Mutating a minibinder against a LuxR-type helix-turn-helix protein

The starting design is a 64-residue, three-helix minibinder that sits with its first and third helices against an HTH luxR-type domain-containing protein from Actinomycetes. All structures and effects on binding here are computed, so take them as informed guesses rather than measurements.

Target sequence: MGFPDVVSRGDDVASDLDRAGLTDEDLLLLAELAKGVTADRVGRSLDVSGRTVRRRLRGICDRIGVATAIEAVAWAARRRLI

Starting design: DFWAIFERLAQFSPESLLRNASRFIRELRRMRASGQISPSEARRLIRLIRAFAEEYRREAREAQ

The two are predicted to dock like this:
């Protein structure tokens, strides 16, 4: 079975709306931040630079419609994604 | 509980978080002392406040 590129069903759409299209990697990043560590330390855990972490965080914030990383973590926690 | 407190903290603007970080930390310590939250919950919330405040300060400097 191939993987669809785009969700086309109500159940699939609801799942994407719950996650706002965030990947498992995006959710892992938010879960690491929820531990109270800096972006630089998250980068070490994920084997990327702190700059890359901050860029991904900005993209996450834009996608879910919040202004800050702390709001993004709260958003994910409210939905029990982390 | 932990996430309810975190959500309330997340409602503050970055400027307000930076301005009030010490007050928030003192309040969390009082809540720990009164048993409203556990010591581990208090430690984690304080760490979160400090980490996000530091990231906001970095962003503000880089925006100049």
């Amino acid at each position: 079975m191939g993987f669809p590129d785009v969700v086309s069903r109500g159940d699939d759409v609801a799942s994407d709306l719950d996650r706002a299209g965030l990947t498992d990697e995006d959710l892992l990043l938010l879960a690491e931040l929820a531990k109270g560590v800096t972006a630089d330390r998250v980068g070490r855990s994920l084997d990327v630079s702190g700059r890359t972490v901050r860029r991904r965080l900005r993209g996450i914030c834009d996608r879910i419609g919040v202004a800050t990383a702390i709001e993004a973590v709260a958003w994910a926690a409210r939905r029990r994604l982390i | 509980d932990f996430w309810a407190i975190f959500e309330r903290l997340a409602q503050f603007s970055p400027e307000s978080l930076l301005r009030n970080a010490s007050r928030f930390i003192r309040e969390l310590r009082r809540m720990r002392a009164s048993g409203q939250i556990s010591p581990s919950e208090a430690r984690r919330l304080i760490r979160l406040i400090r980490a996000f405040a530091e990231e906001y300060r970095r962003e503000a400097r880089e925006a100049q």

On binder helix 1, W3 rests on target A77, F6 covers target I70, V73 and A74, A10 touches target I70, and E7 pairs with target R78. Binder P14, in helix 2, meets target T68. Along helix 3, binder R44 and R47 hydrogen bond to the backbone of target A34 and K35, binder L48 and A51 lie over target G36, and binder F52 sits on target A69 and I70. Further on, binder E55 and R58 form salt bridges with target R54 and D40, respectively. Each trial mutates the best design so far, which I call the template.

Trial 1 is E55N, and this variant is predicted to associate with the target more readily than the template. The binder's glutamate hydrogen bonds to the target A39 backbone and pairs with target R54, whereas asparagine simply rests against R54. Elsewhere, binder E59 gains a salt bridge to target R58 and binder E62 reaches target R51, although binder E54 comes near the like charge of target D40. Helix 3 may be settling in a way that repays the lost salt bridge. E55N is carried forward.

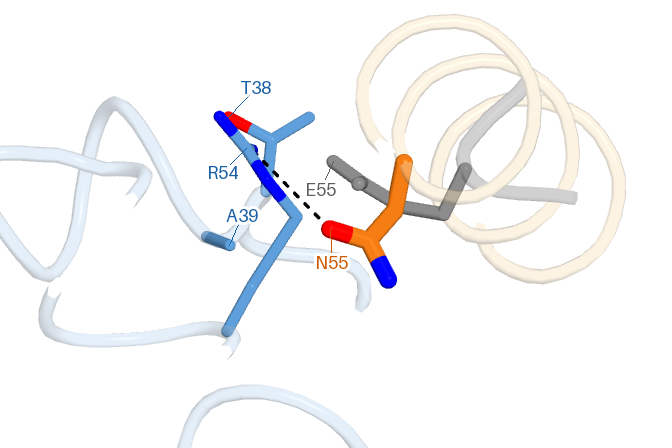
E55N near target T38, A39 and R54, with the old side chain in gray, the new one in orange and target residues in blue. Throughout, dashed lines are the polar contacts of just the one model drawn; the text follows the consensus of the predictions, so the two can differ.

In trial 2, with L48S+E62D in place, the binder is predicted to underperform the template by a wide margin. Binder L48 normally covers target A34 and G36, while E62 lies against target R51 and pairs with target R54. The variant has no reliable pose from which to read new contacts. Serine gives up nonpolar surface and aspartate gives up reach, so either could be responsible. The template stays.

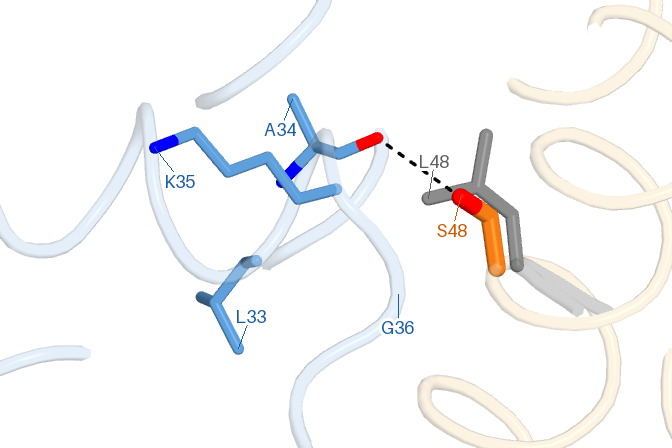
L48S beside target L33, A34, K35 and G36.

Trial 3 introduces W3D+L17F, which greatly raises predicted affinity. Binder position 3 lets go of target A77, while position 17 in helix 2, previously without a lasting contact, now reaches target I70. Binder Y56 also settles on I70. The backbone hydrogen bond from binder R44 and the salt bridge from binder E59 both disappear. Enclosing a hydrophobic isoleucine with aromatic rings is a plausible source of the gain, but neither mutation is tested alone. Both join the template.

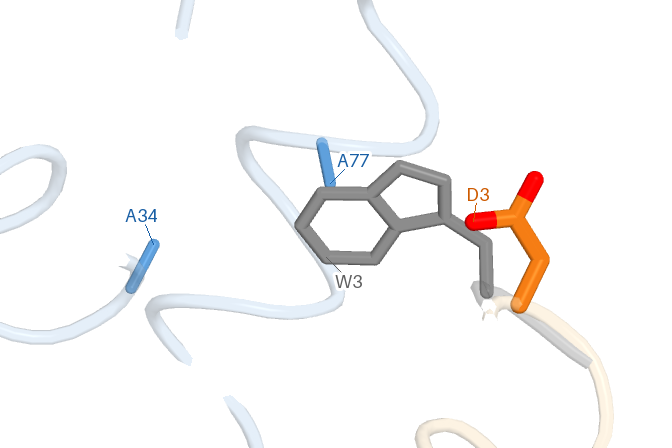
W3D with target A34 and A77.

Trial 4 is F6V+F17W, and predicted binding goes down sharply. Where binder F6 spans target I70, V73 and A74, valine reaches only A74. Tryptophan at 17 still meets I70, but binder Y56 loses that residue and binder L48 loses target G36. Valine may leave the hydrophobic patch underfilled, the larger ring may displace its neighbors, or both. Neither is kept.

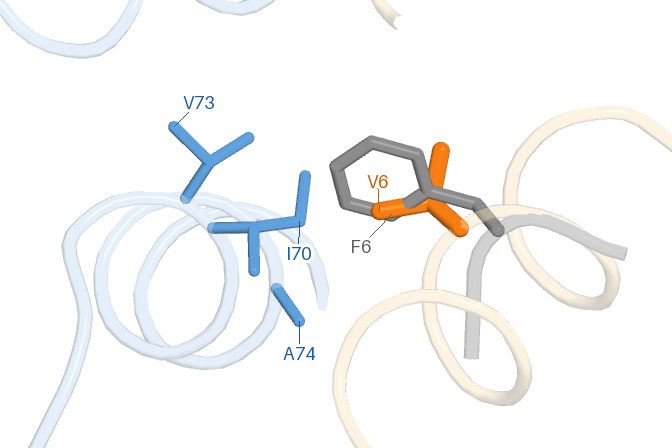
F6V facing target I70, V73 and A74.

Trial 5, R47N, comes out as affinity-reducing in the prediction. In the template, binder R47 lies against G36 in a target loop, and asparagine only grazes it. Glycine has no side chain to offer, so the binder probably needs arginine's length to cover that stretch of backbone. R47 stays.

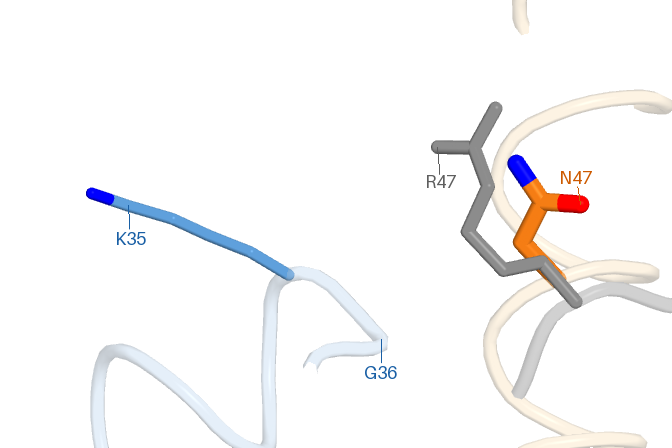
R47N next to target K35 and G36.

In trial 6, P14H, when placed in the template, shifts predicted binding very unfavorably. Histidine touches target T68 just as proline does, and binder E59 even regains its salt bridge to target R58, so the contacts don't explain the loss. A bulky ring may simply fit poorly here. The mutation is dropped.

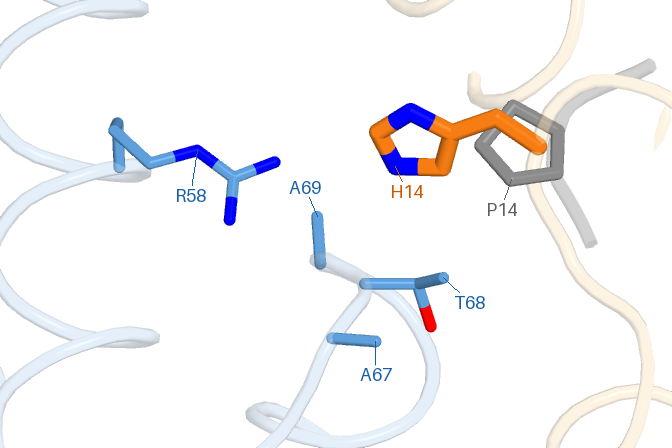
P14H among target R58, A67, T68 and A69.

Trial 7 gives the R58A variant, expected to associate about as readily as the template. Binder R58 pairs with target D40 and leans on target R54. Alanine keeps only the R54 contact, while binder E59 picks up a salt bridge to the target's own R58. The exchange may balance out, or the original pair may be worth little with a target arginine so close. The template is unchanged.

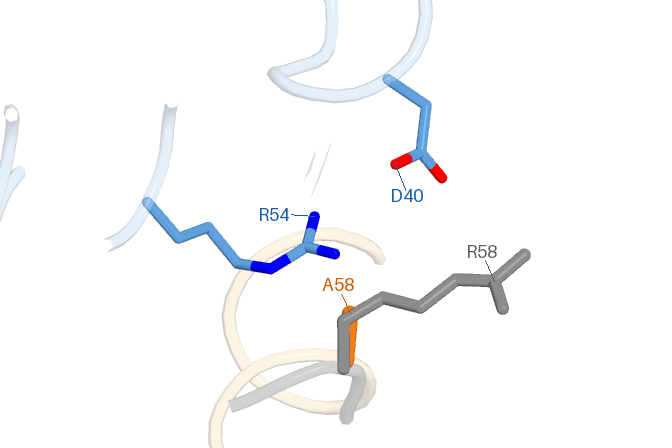
Binder R58A with target D40 and R54.

With L9V in place for trial 8, the binder falls far short of the template in predicted binding. Both side chains only brush target I70, yet binder A51 loses target T38 and binder Y56 loses target I70. The effect looks indirect: valine is shorter, branches near the backbone and suits helices less well, so it could disturb the bundle that positions those residues. L9 is retained.

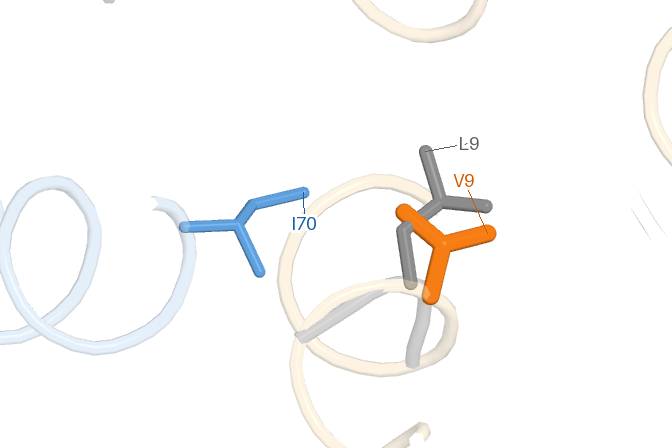
L9V near target I70.

Introducing A51V+E59R in trial 9 greatly lowers predicted affinity. In the template, binder A51 fits against target G36 and T38, and binder E59 skims target R54. The variant cannot be placed with confidence. Valine could crowd the loop, and arginine could be repelled by the target's positive charges, but this trial cannot separate the two. Both are discarded.

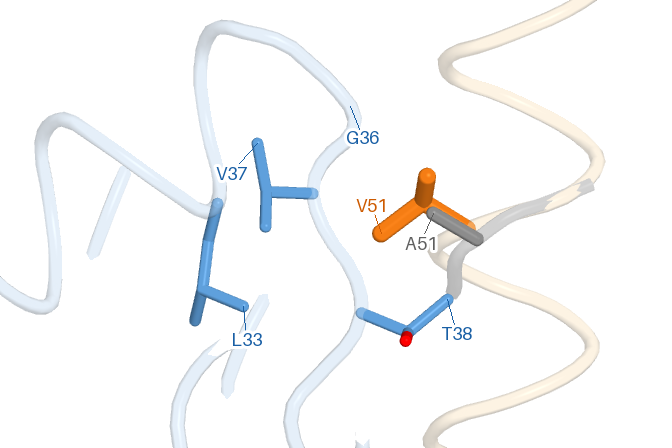
A51V, overlaid on the template's pose, with target L33, G36, V37 and T38.

For trial 10, E27L+A53S, computed binding stays about where it is. Neither binder position makes a persistent target contact before or after, which fits their tolerating these changes in polarity. The template carries on without them.

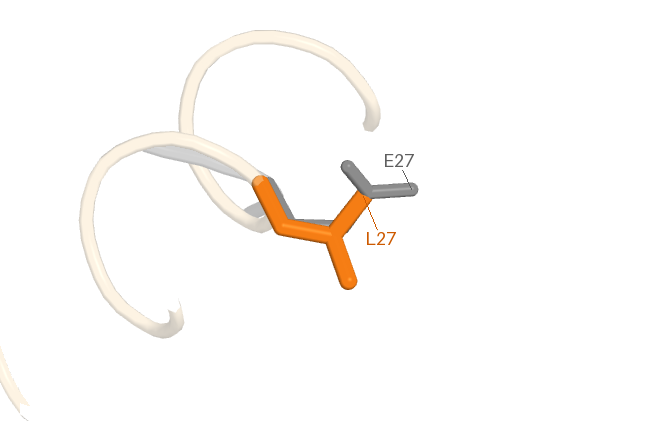
E27L, with no target residue close enough to be drawn.

Trial 11, E7L+E54K, is modelled as strongly affinity-reducing. Binder E7 gives up its salt bridge with target R78, and leucine hardly reaches target A74 or R78. Lysine at binder position 54 removes the like-charge approach to target D40, but makes no salt bridge with it and loosens the contact with target T38. The lost R78 pairing is a reasonable suspect, though it is not isolated. Both glutamates stay.

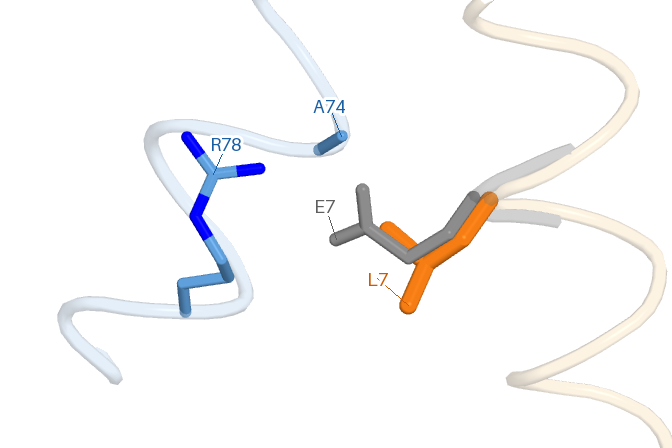
E7L opposite target A74 and R78.

Trial 12 places E59R alone in the template, and it shifts expected binding far in the unfavorable direction. Binder E59 has only a glancing contact with target R54, yet with arginine there no dependable pose emerges. Repulsion from target R54 and R58 is the likely reason, since charges act beyond touching distance. This mutation is enough to account for trial 9, leaving the effect of A51V unknown. E59 stays.

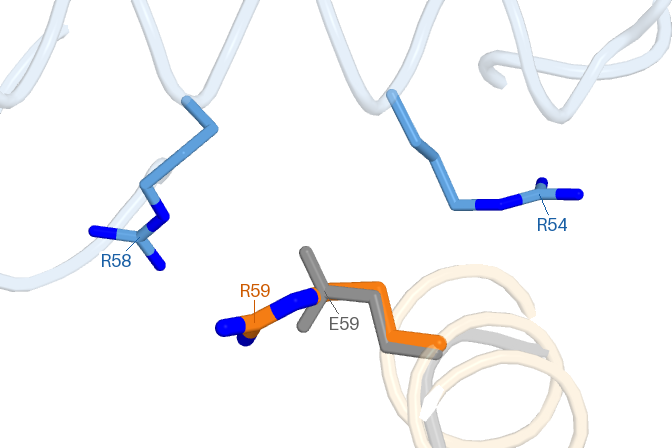
E59R, overlaid on the template's pose, with target R54 and R58.

Trial 13 is P14A, a variant predicted to associate more readily than the template. Alanine touches target T68 more lightly than proline does. Binder Y56 moves its packing from target I70 to T68, and binder E59 pairs with target R58. That salt bridge also appears with P14H, so it is unlikely to be the whole explanation. A small residue leaving room for Y56 would fit the results for proline, histidine and alanine alike. P14A is carried forward.

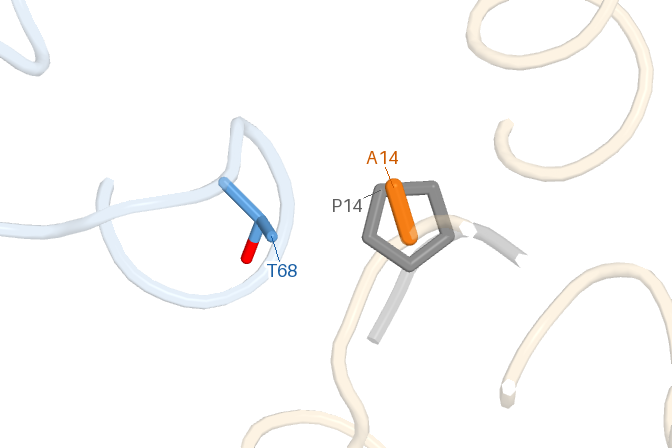
P14A beside target T68.

With A51Y+F52I in trial 14, the binder is computed to underperform the template badly. Binder A51 sits directly on target G36, and binder F52 fills a nonpolar site made of target L33, A69, I70 and V73. No trustworthy pose is found for the variant. Tyrosine may be too large for the close approach to the loop, and isoleucine may not replace the ring's broad surface. Neither is adopted.

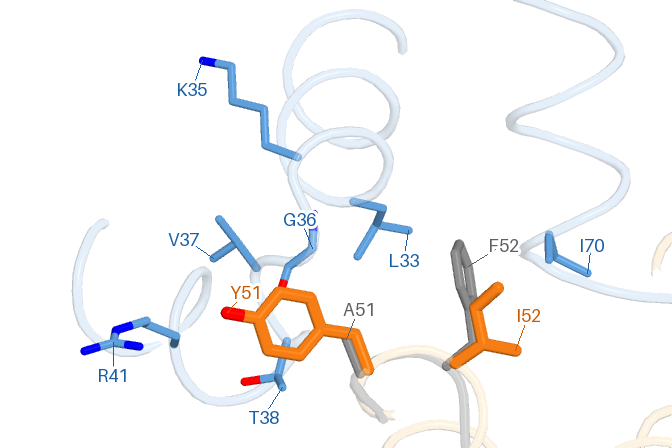
A51Y+F52I, overlaid on the template's pose, with target residues including L33, G36, T38 and I70.

Introducing D1S+R58A in trial 15 raises predicted affinity. Binder position 1 has no stable target contact either way. At binder position 58, alanine gives up the salt bridge to target D40 and removes a positive charge close to target R54, while still touching that residue. R58A alone is roughly neutral in trial 7, so the gain could come from D1S or from charge relief that matters more in this template. The contacts don't settle it. Both are kept.

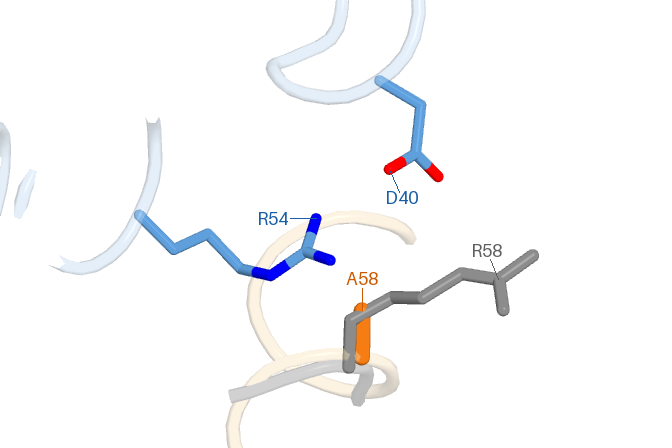
Binder R58A alongside target D40 and R54.

Trial 16 is F52Q+N55D, and predicted binding drops steeply. Glutamine keeps target I70 but loses L33, A69 and V73, and binder Y56 loses a hydrogen bond to the I70 backbone. Aspartate preserves the asparagine's hydrogen bond to the target A39 backbone, adding contact with target T38 and a salt bridge to target R54. My inference is that a polar side chain in the hydrophobic site costs more than those additions return, although an acid at 55 also fares worse than asparagine in trial 1. The template stands.

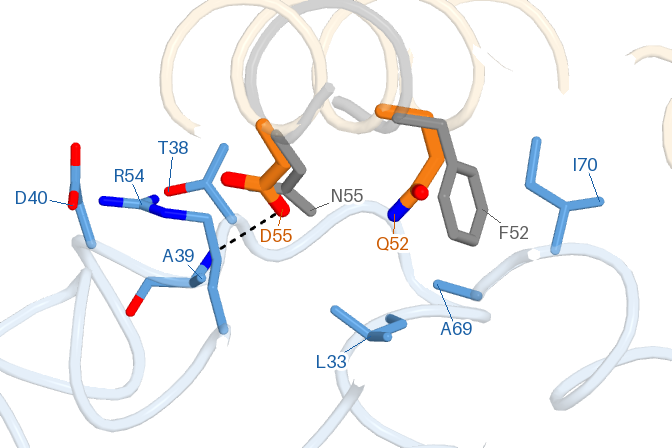
F52Q+N55D with target residues including L33, A39, R54 and I70.

Trial 17, E62Y, is predicted to be strongly affinity-reducing. Binder E62 lies against target R51 and R54 and forms a salt bridge with R54. Tyrosine retains only the R51 contact, which suggests that a neutral ring cannot replace a carboxylate against these arginines. E62 stays.

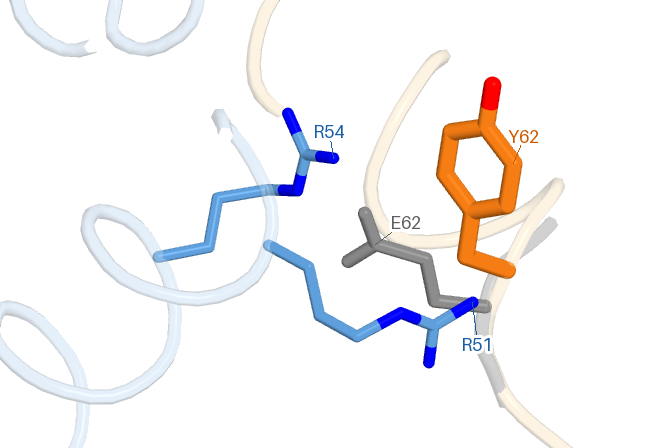
E62Y next to target R51 and R54.

The best design overall is the one from trial 15, carrying D1S+W3D+P14A+L17F+E55N+R58A. It is predicted to bind far better than the starting design, and its interface is modelled with confidence.

Final design: SFDAIFERLAQFSAESFLRNASRFIRELRRMRASGQISPSEARRLIRLIRAFAENYRAEAREAQ

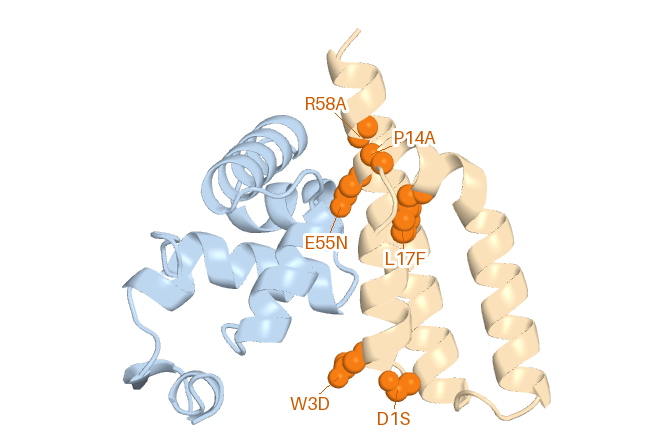
The final complex, with the target in pale blue, the binder in pale orange and side chains that differ from the start as orange spheres.

The predictions favor a binder that wraps the hydrophobic surface around target I70 in aromatic side chains. Binder F6, F17 and F52 all meet it, with A10 alongside and Y56 bonding to its backbone, and leucine at 9 seems to support the arrangement. Over the target's G36 loop, the favored design has a long R47, a nonpolar L48 and a small A51. Alanine is preferred at binder position 14, near target T68, and a neutral asparagine at 55, against the target A39 backbone.

Around that core, the predictions favor acids facing the target's arginines: binder E7 for target R78, E59 for target R58, and E62 for target R51 and R54. The salt bridge to target D40 appears dispensable. The clearest things to avoid in the binder are a positive charge at 59, tyrosine in place of the acid at 62, bulk at 14, and shorter side chains at 9 or 47. Shrinking F6, L48 or F52, enlarging F17 or A51, and removing E7 also look risky, though that evidence comes only from paired mutations.